# A Helical Minibinder for a Response Regulator Receiver Domain

The target is a response regulator receiver domain-containing protein from Haloferacaceae.

Target sequence: MAEDPPTVLVVEDEEAVVEAYAMWLSDVADVRTATGGREALQLVDGDVDAVLLDRRMPDLSGDETLAEIRERGFDCRVAMVTAVDPAVDVDGVNASFDTYLTKPVTKEEIVDAVGELLERPIRDGADGG

Its site combines a helical face (Ala16, Val17, Ala20, Tyr21, Met23, Trp24) with the stretch from Lys103 to Lys107, bordered by Ala83 and the acidic Asp13 and Glu14. All structures and binding changes described here are model predictions, not observations.

Starting binder, 63 residues: PSYYSKEEKKEIIKEVREIFKENGIDEDDFLQFVIYFYEVSKEDPENVRRKLIKYLLKLLKKR

In silico complex, binder last:
């Protein structure tokens, strides 16, 4: 069992959105936030367990950011956050992410996604079934 | 088109926060609104007002 919370990097170009995701995840993770792909690349390191990565960002797209994360040798788990079905992307890098979330994302969905990425029980709601 | 500037979005969020607070709507529901507002503003700017009204009606039904 991990004694420390996982470290999750949340990347979204709208500051208000990234802060909302961070507040939702604060109960289950140590959250880092970035408002762009280039900032995310400054914040990703070996301590980051999972990344929630917005696909459409103006400075560096989510797909480009993910490709760079992998080029640097980081194997953190990645969920791509997208408004459209990511069945096929234009860059052919869809195999690099571990899962995806379809907007609009709810609190339950984002918390569940982090649990799935890290193969950990979600907060106390998982055993209620 | 009925897209909002960056400043207009901040003002709308600030006003909605006050209204939600006055009406006892919890913080998670406010955060969900913020996420939805920015998503709709990016993906469907012509329909922001209509979609926000529908969203707010859905929140009232939960009460």
């Amino acid at each position: 069992m991990a004694e420390d919370p996982p470290t999750v990097l949340v990347v979204e170009d709208e500051e208000a959105v990234v802060e909302a995701y961070a507040m939702w995840l604060s109960d289950v993770a140590d959250v880092r936030t970035a408002t762009g792909g280039r900032e995310a690349l400054q914040l990703v390191d070996g301590d980051v367990d999972a990344v929630l990565l917005d696909r459409r960002m103006p400075d560096l797209s989510g797909d480009e950011t993910l490709a760079e994360i992998r080029e640097r040798g980081f194997d953190c788990r990645v969920a791509m956050v997208t408004a459209v079905d990511p069945a096929v992307d234009v860059d052919g890098v869809n195999a690099s992410f571990d899962t995806y979330l379809t907007k609009p994302v709810t609190k339950e969905e984002i918390v569940d996604a982090v649990g799935e990425l890290l193969e950990r029980p979600i907060r106390d709601g998982a055993d209620g079934g | 088109p009925s897209y909002y500037s960056k400043e207009e979005k901040k003002e709308i969020i600030k006003e909605v926060r006050e209204i939600f607070k006055e009406n006892g709507i919890d913080e998670d529901d406010f955060l969900q609104f913020v996420i939805y507002f920015y998503e709709v503003s990016k993906e469907d700017p012509e329909n922001v007002r209509r979609k926000l009204i529908k969203y707010l009606l859905k929140l009232l039904k939960k009460r």

The binder lays its second helix across this site. Each mutant alters the parent, the best binder so far.

## The middle of the binding helix

The binder is changed by Glu39→Gln, with no net effect predicted for binding. Glutamate packs against target Lys103 and Pro104, whereas its neutral counterpart touches only Lys103. The charge appears dispensable, but the parent stays unchanged.

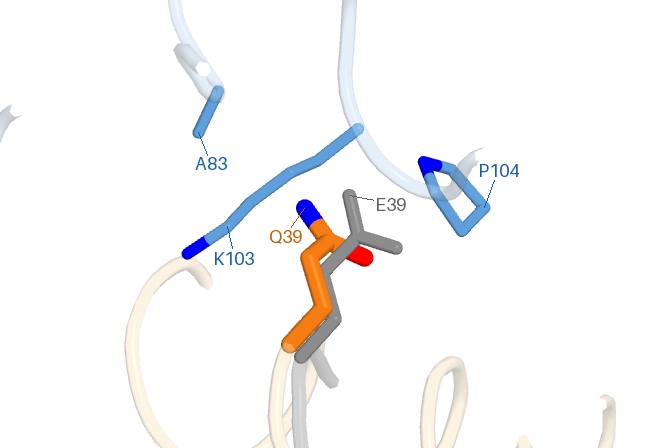
Glu39→Gln near target Ala83, Lys103 and Pro104, with the old side chain gray, the new one orange and the target blue. Each close-up shows one of several predicted models, with close polar atoms joined by dashes; some don't hold up in repeat predictions, and the text doesn't count them.

Ile35→Val/Glu39→Gln/Glu43→Ile presumably makes the binder superior to the parent in affinity. Val35 gives up target Ala20 but keeps Tyr21 and Trp24. Gln39 now hydrogen-bonds to target Tyr21 and the Val105 backbone, and Ile43 packs on Lys103 as well as Ala83. Binder Gln32 gains a bond to the target's Lys107 backbone, while binder Asp28 loses one to Trp24. Since Gln39 alone changes little, its companions may help it settle into place. This mutant becomes the parent.

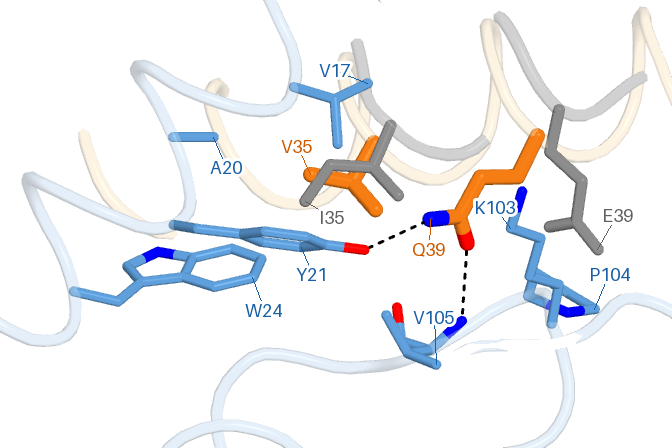
Ile35→Val and Glu39→Gln with target Tyr21, Trp24 and Lys103 to Val105.

For Tyr36→Asn, the model points to a loss in affinity. The tyrosine ring rests on target Pro104, a common pairing of aromatic and proline rings. The shorter asparagine only grazes Pro104 and Val105.

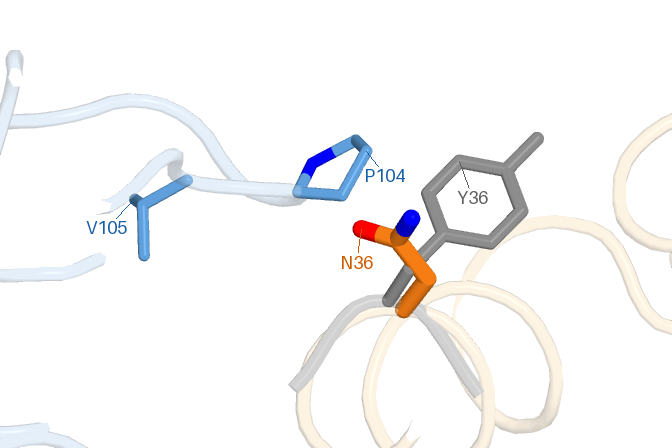
Tyr36→Asn beside target Pro104 and Val105.

Once Asp28→Asn/Leu31→Phe/Val35→Ile is made, the binder is expected to grip more loosely than the parent. Asn28 trades a salt bridge with target Lys107 for a hydrogen bond. Phe31 additionally reaches target Glu19, and Ile35 adds Val17, Ala20 and Val105. The extra packing may fail to repay the lost charge pair, or may itself crowd the interface.

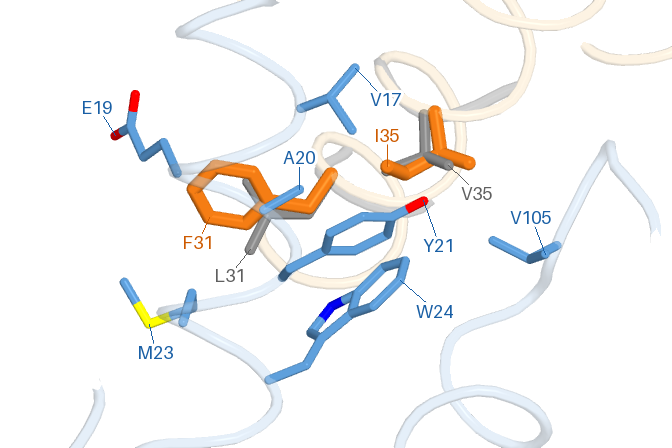
Val35→Ile and Leu31→Phe against target Ala20, Tyr21, Met23 and Trp24.

Gln32→Tyr is computed to be an affinity-reducing change. Tyrosine still packs on target Trp24 and Thr106, but loses glutamine's hydrogen bonds to the backbone of Val105 and Lys107. Packing alone seems insufficient here.

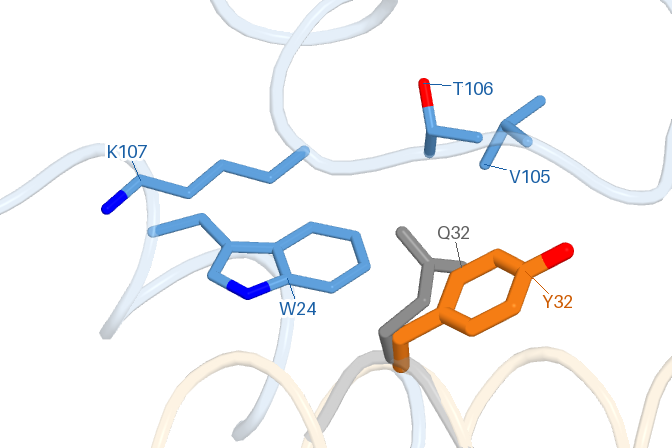
Gln32→Tyr among target Trp24, Val105, Thr106 and Lys107.

## The scaffold and the charged rim

The binder is changed by Ser5→Thr/Phe20→Leu/Ile25→Lys/Val40→Trp, and the predicted result is enhanced binding. Positions 5, 20 and 25 make no lasting target contact before or after. Trp40 packs on target Pro104, as valine does. Its broad ring may cover the proline better, but no mutant separates that from effects on the binder's fold. All four mutations are carried forward.

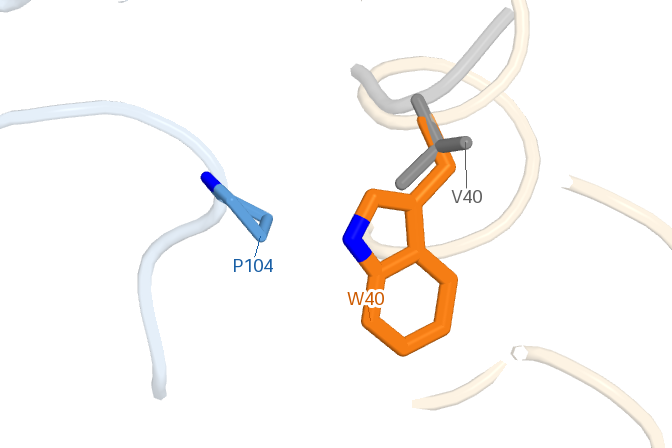
Val40→Trp beside target Pro104.

In predicted binding, Gln32→Met/Gln39→Arg/Lys42→Leu leaves the binder far inferior to the parent. Met32 cannot hydrogen-bond to the target backbone as glutamine does. Arg39 exchanges bonds to target Tyr21 and Val105 for bonds to the backbone of Ala83 and Lys103. Leu42 forfeits salt bridges with target Asp13 and Glu14 and scarcely reaches Ala83. Disturbing these polar anchors together plausibly explains the large drop.

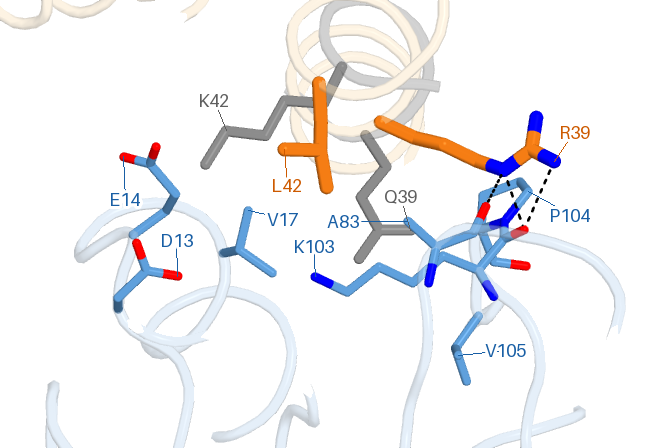
Gln39→Arg and Lys42→Leu with target Asp13, Glu14, Ala83 and Lys103 to Val105.

The forecast for Leu31→Ile/Val35→Ile/Gln39→Met/Lys42→Glu is a loss in affinity. Ile31 keeps the same partners, and Ile35 again spreads across the target's helical face. Met39 packs on target Tyr21 and Val105 without hydrogen-bonding to them, and Glu42 leaves the acidic patch to pair with target Lys103. The new contacts apparently do not replace the polar ones surrendered.

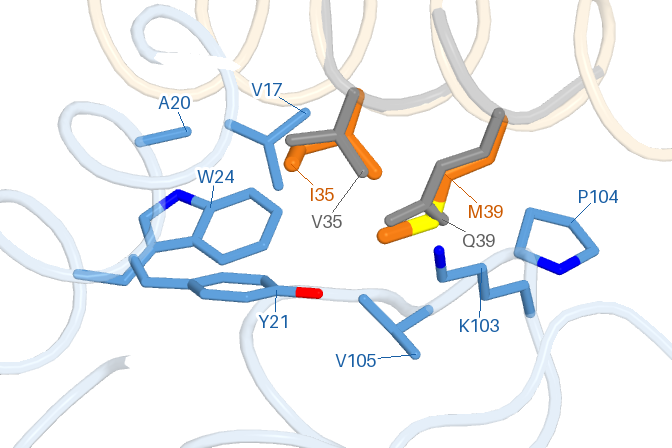
Gln39→Met and Val35→Ile with target Val17, Tyr21, Trp24 and Val105.

With Lys54→Glu, the binder is expected to hold the target about as tightly as the parent does. This position in the third helix has no stable target contact with either charge. The mutation is not kept.

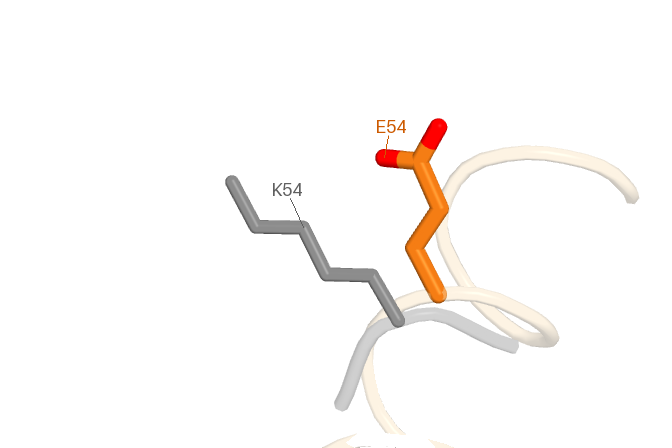
Lys54→Glu, with no target residue near enough to draw.

Lys6→Glu is modelled as an affinity-enhancing change. Lysine, in the first helix, has no persistent target contact, and glutamate lies near the like-charged target Glu14, so the contacts do not explain the gain. This mutant becomes the parent.

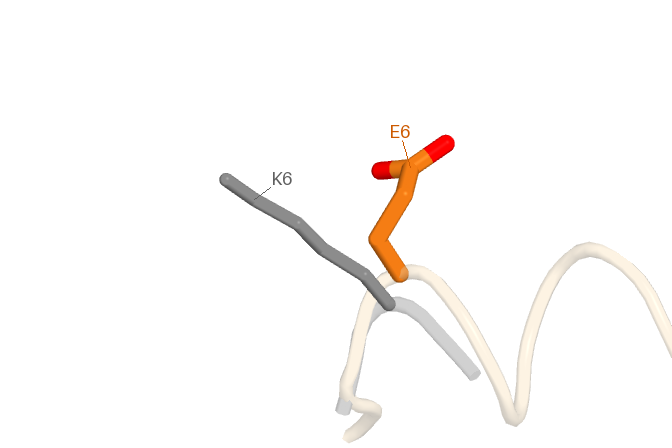
Lys6→Glu, with no target residue near enough to draw.

## Contacts along the target's Pro104 loop

The binder is changed by Leu31→Gln/Tyr36→Phe/Lys42→Tyr/Ile43→Leu, and predicted binding is impaired. Gln31 puts a polar amide against target Ala20, Met23 and Trp24. Phe36 keeps target Pro104 and adds Thr106, while Leu43 adds Pro104. Tyr42 hydrogen-bonds to target Arg56 instead of pairing with Asp13 and Glu14. Positions 31 and 42 are the likelier culprits, though neither is tested alone.

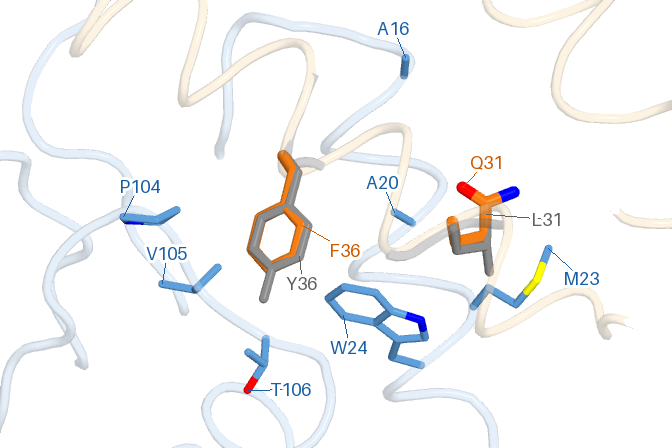
Leu31→Gln and Tyr36→Phe with target Ala20, Met23, Trp24, Pro104 and Thr106.

Tyr36→Lys/Lys42→Leu/Ile43→Met presumably makes the binder inferior to the parent in affinity. Lys36 hardly meets target Pro104, and Leu42 loses the salt bridges and merely brushes target Lys103. Met43 extends its packing to Pro104, apparently too little to compensate.

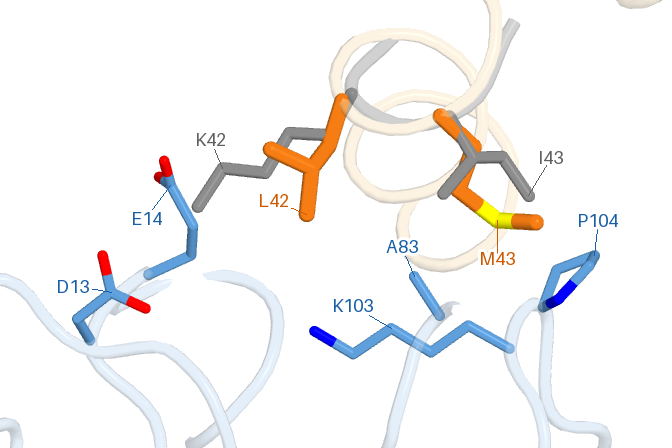
Ile43→Met and Lys42→Leu with target Asp13, Glu14, Ala83, Lys103 and Pro104.

For Gln32→Glu, the prediction is a loss in affinity. Glutamate preserves the packing and the hydrogen bond to the target's Lys107 backbone, but loses the bond to Val105. A carboxylate can accept hydrogen bonds but not donate them, which suggests that both halves of glutamine's amide matter.

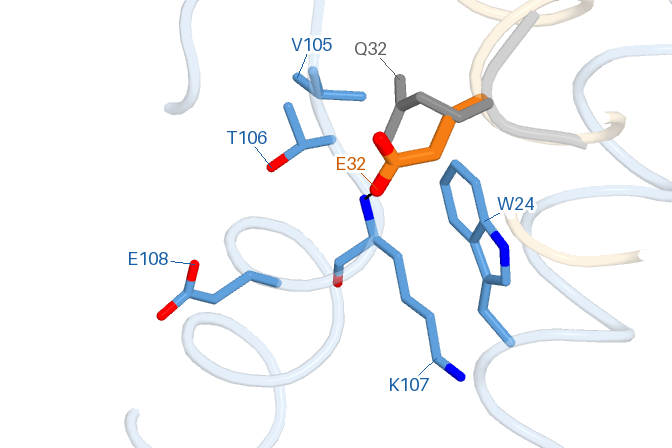
Gln32→Glu among target Trp24 and Val105 to Lys107.

Once Tyr36→Asn is made in the present parent, the binder is expected to grip more loosely. Asparagine again makes only glancing contact with target Pro104 and Val105, and binder Lys42 now sits near the like-charged target Lys103. Having Trp40 in the parent evidently does not make Tyr36 redundant.

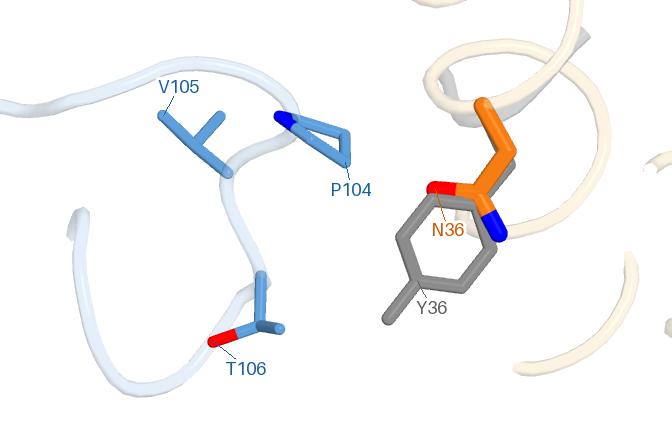
Tyr36→Asn beside target Pro104, Val105 and Thr106.

Asp28→Leu/Val34→Trp/Val35→Trp/Ile43→Val is computed to reduce affinity sharply. The model cannot place this mutant reliably, so its contacts are unknown. In the parent, Val34 and Val35 lie against target Ala16 and Trp24, where tryptophans may not fit. Leu28 also cannot form a salt bridge with target Lys107, and Val43 offers less surface to target Ala83 and Lys103.

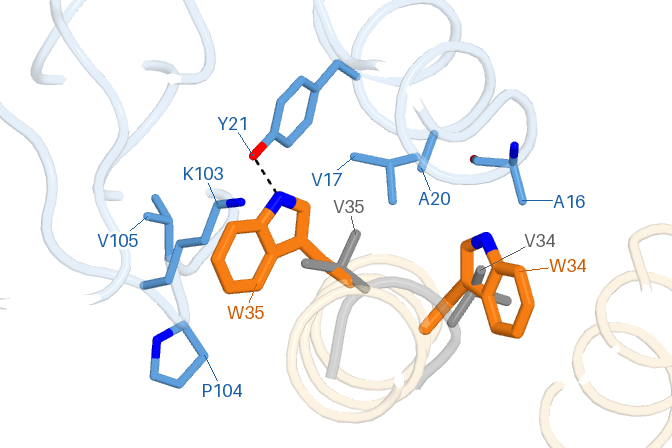
Val35→Trp and Val34→Trp with target Ala16, Val17, Ala20 and Tyr21.

The binder is changed by Leu31→Ile/Tyr36→Asp/Gln39→His/Ile43→Glu, and predicted binding is severely impaired. Ile31 keeps its partners, but Asp36 all but leaves target Pro104, and His39 lacks the hydrogen bonds to target Tyr21 and Val105. Glu43 gains a salt bridge with target Arg56 while losing Lys103. Binder Gln32, Trp40 and Lys42 each lose a contact too, suggesting that the disruption spreads along the helix.

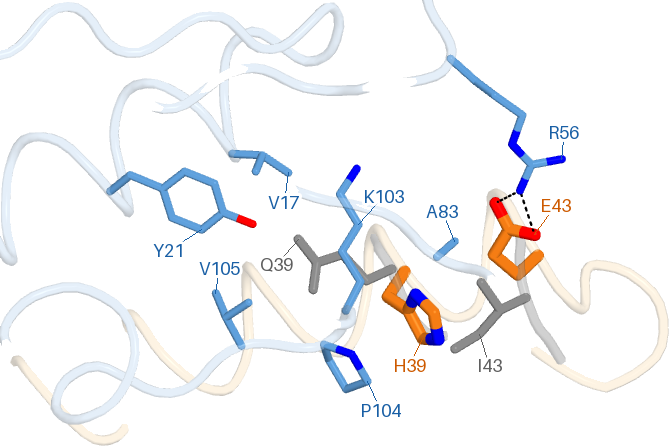
Gln39→His and Ile43→Glu with target Tyr21, Arg56, Ala83, Lys103 and Val105.

## What the target wants from a binder

The best design carries Ser5→Thr/Lys6→Glu/Phe20→Leu/Ile25→Lys/Ile35→Val/Glu39→Gln/Val40→Trp/Glu43→Ile. Its interface is modelled with confidence, and its predicted binding is far better than the starting binder's.

Final sequence: PSYYTEEEKKEIIKEVREILKENGKDEDDFLQFVVYFYQWSKIDPENVRRKLIKYLLKLLKKR

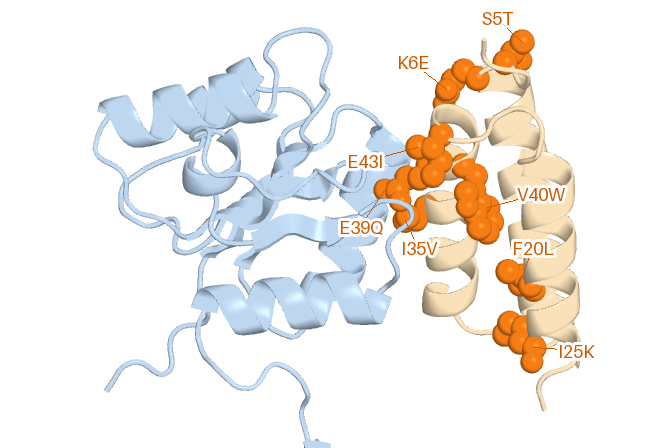
The final complex, with the target pale blue, the binder pale orange and side chains that differ from the start as orange spheres.

The predictions favor a helix with compact hydrophobic side chains against the target's helical face: Leu31 on Ala20, Met23 and Trp24, Val34 on Ala16, and Val35 on Trp24. Binder Tyr38, never varied, covers target Glu14, Ala16 and Val17. Target Pro104 suits aromatic rings at binder positions 36 and 40, while Ile43 covers target Ala83 and Lys103.

They also favor glutamines at binder positions 32 and 39, which hydrogen-bond to the target backbone and, from 39, to Tyr21. Complementary charges flank these, with binder Asp28 facing target Lys107 and binder Lys42 facing target Asp13 and Glu14. The evidence is firmest for Gln32 and Tyr36, where single mutations lower predicted affinity. Glu6 is also favored on its own, for no evident reason.

The changes to avoid, by these predictions, are short polar residues at 36, great bulk at 34 and 35, and loss of either glutamine or either flanking charge, although several of these appear only in combination. Added packing elsewhere does not rescue the mutants that give up these polar anchors.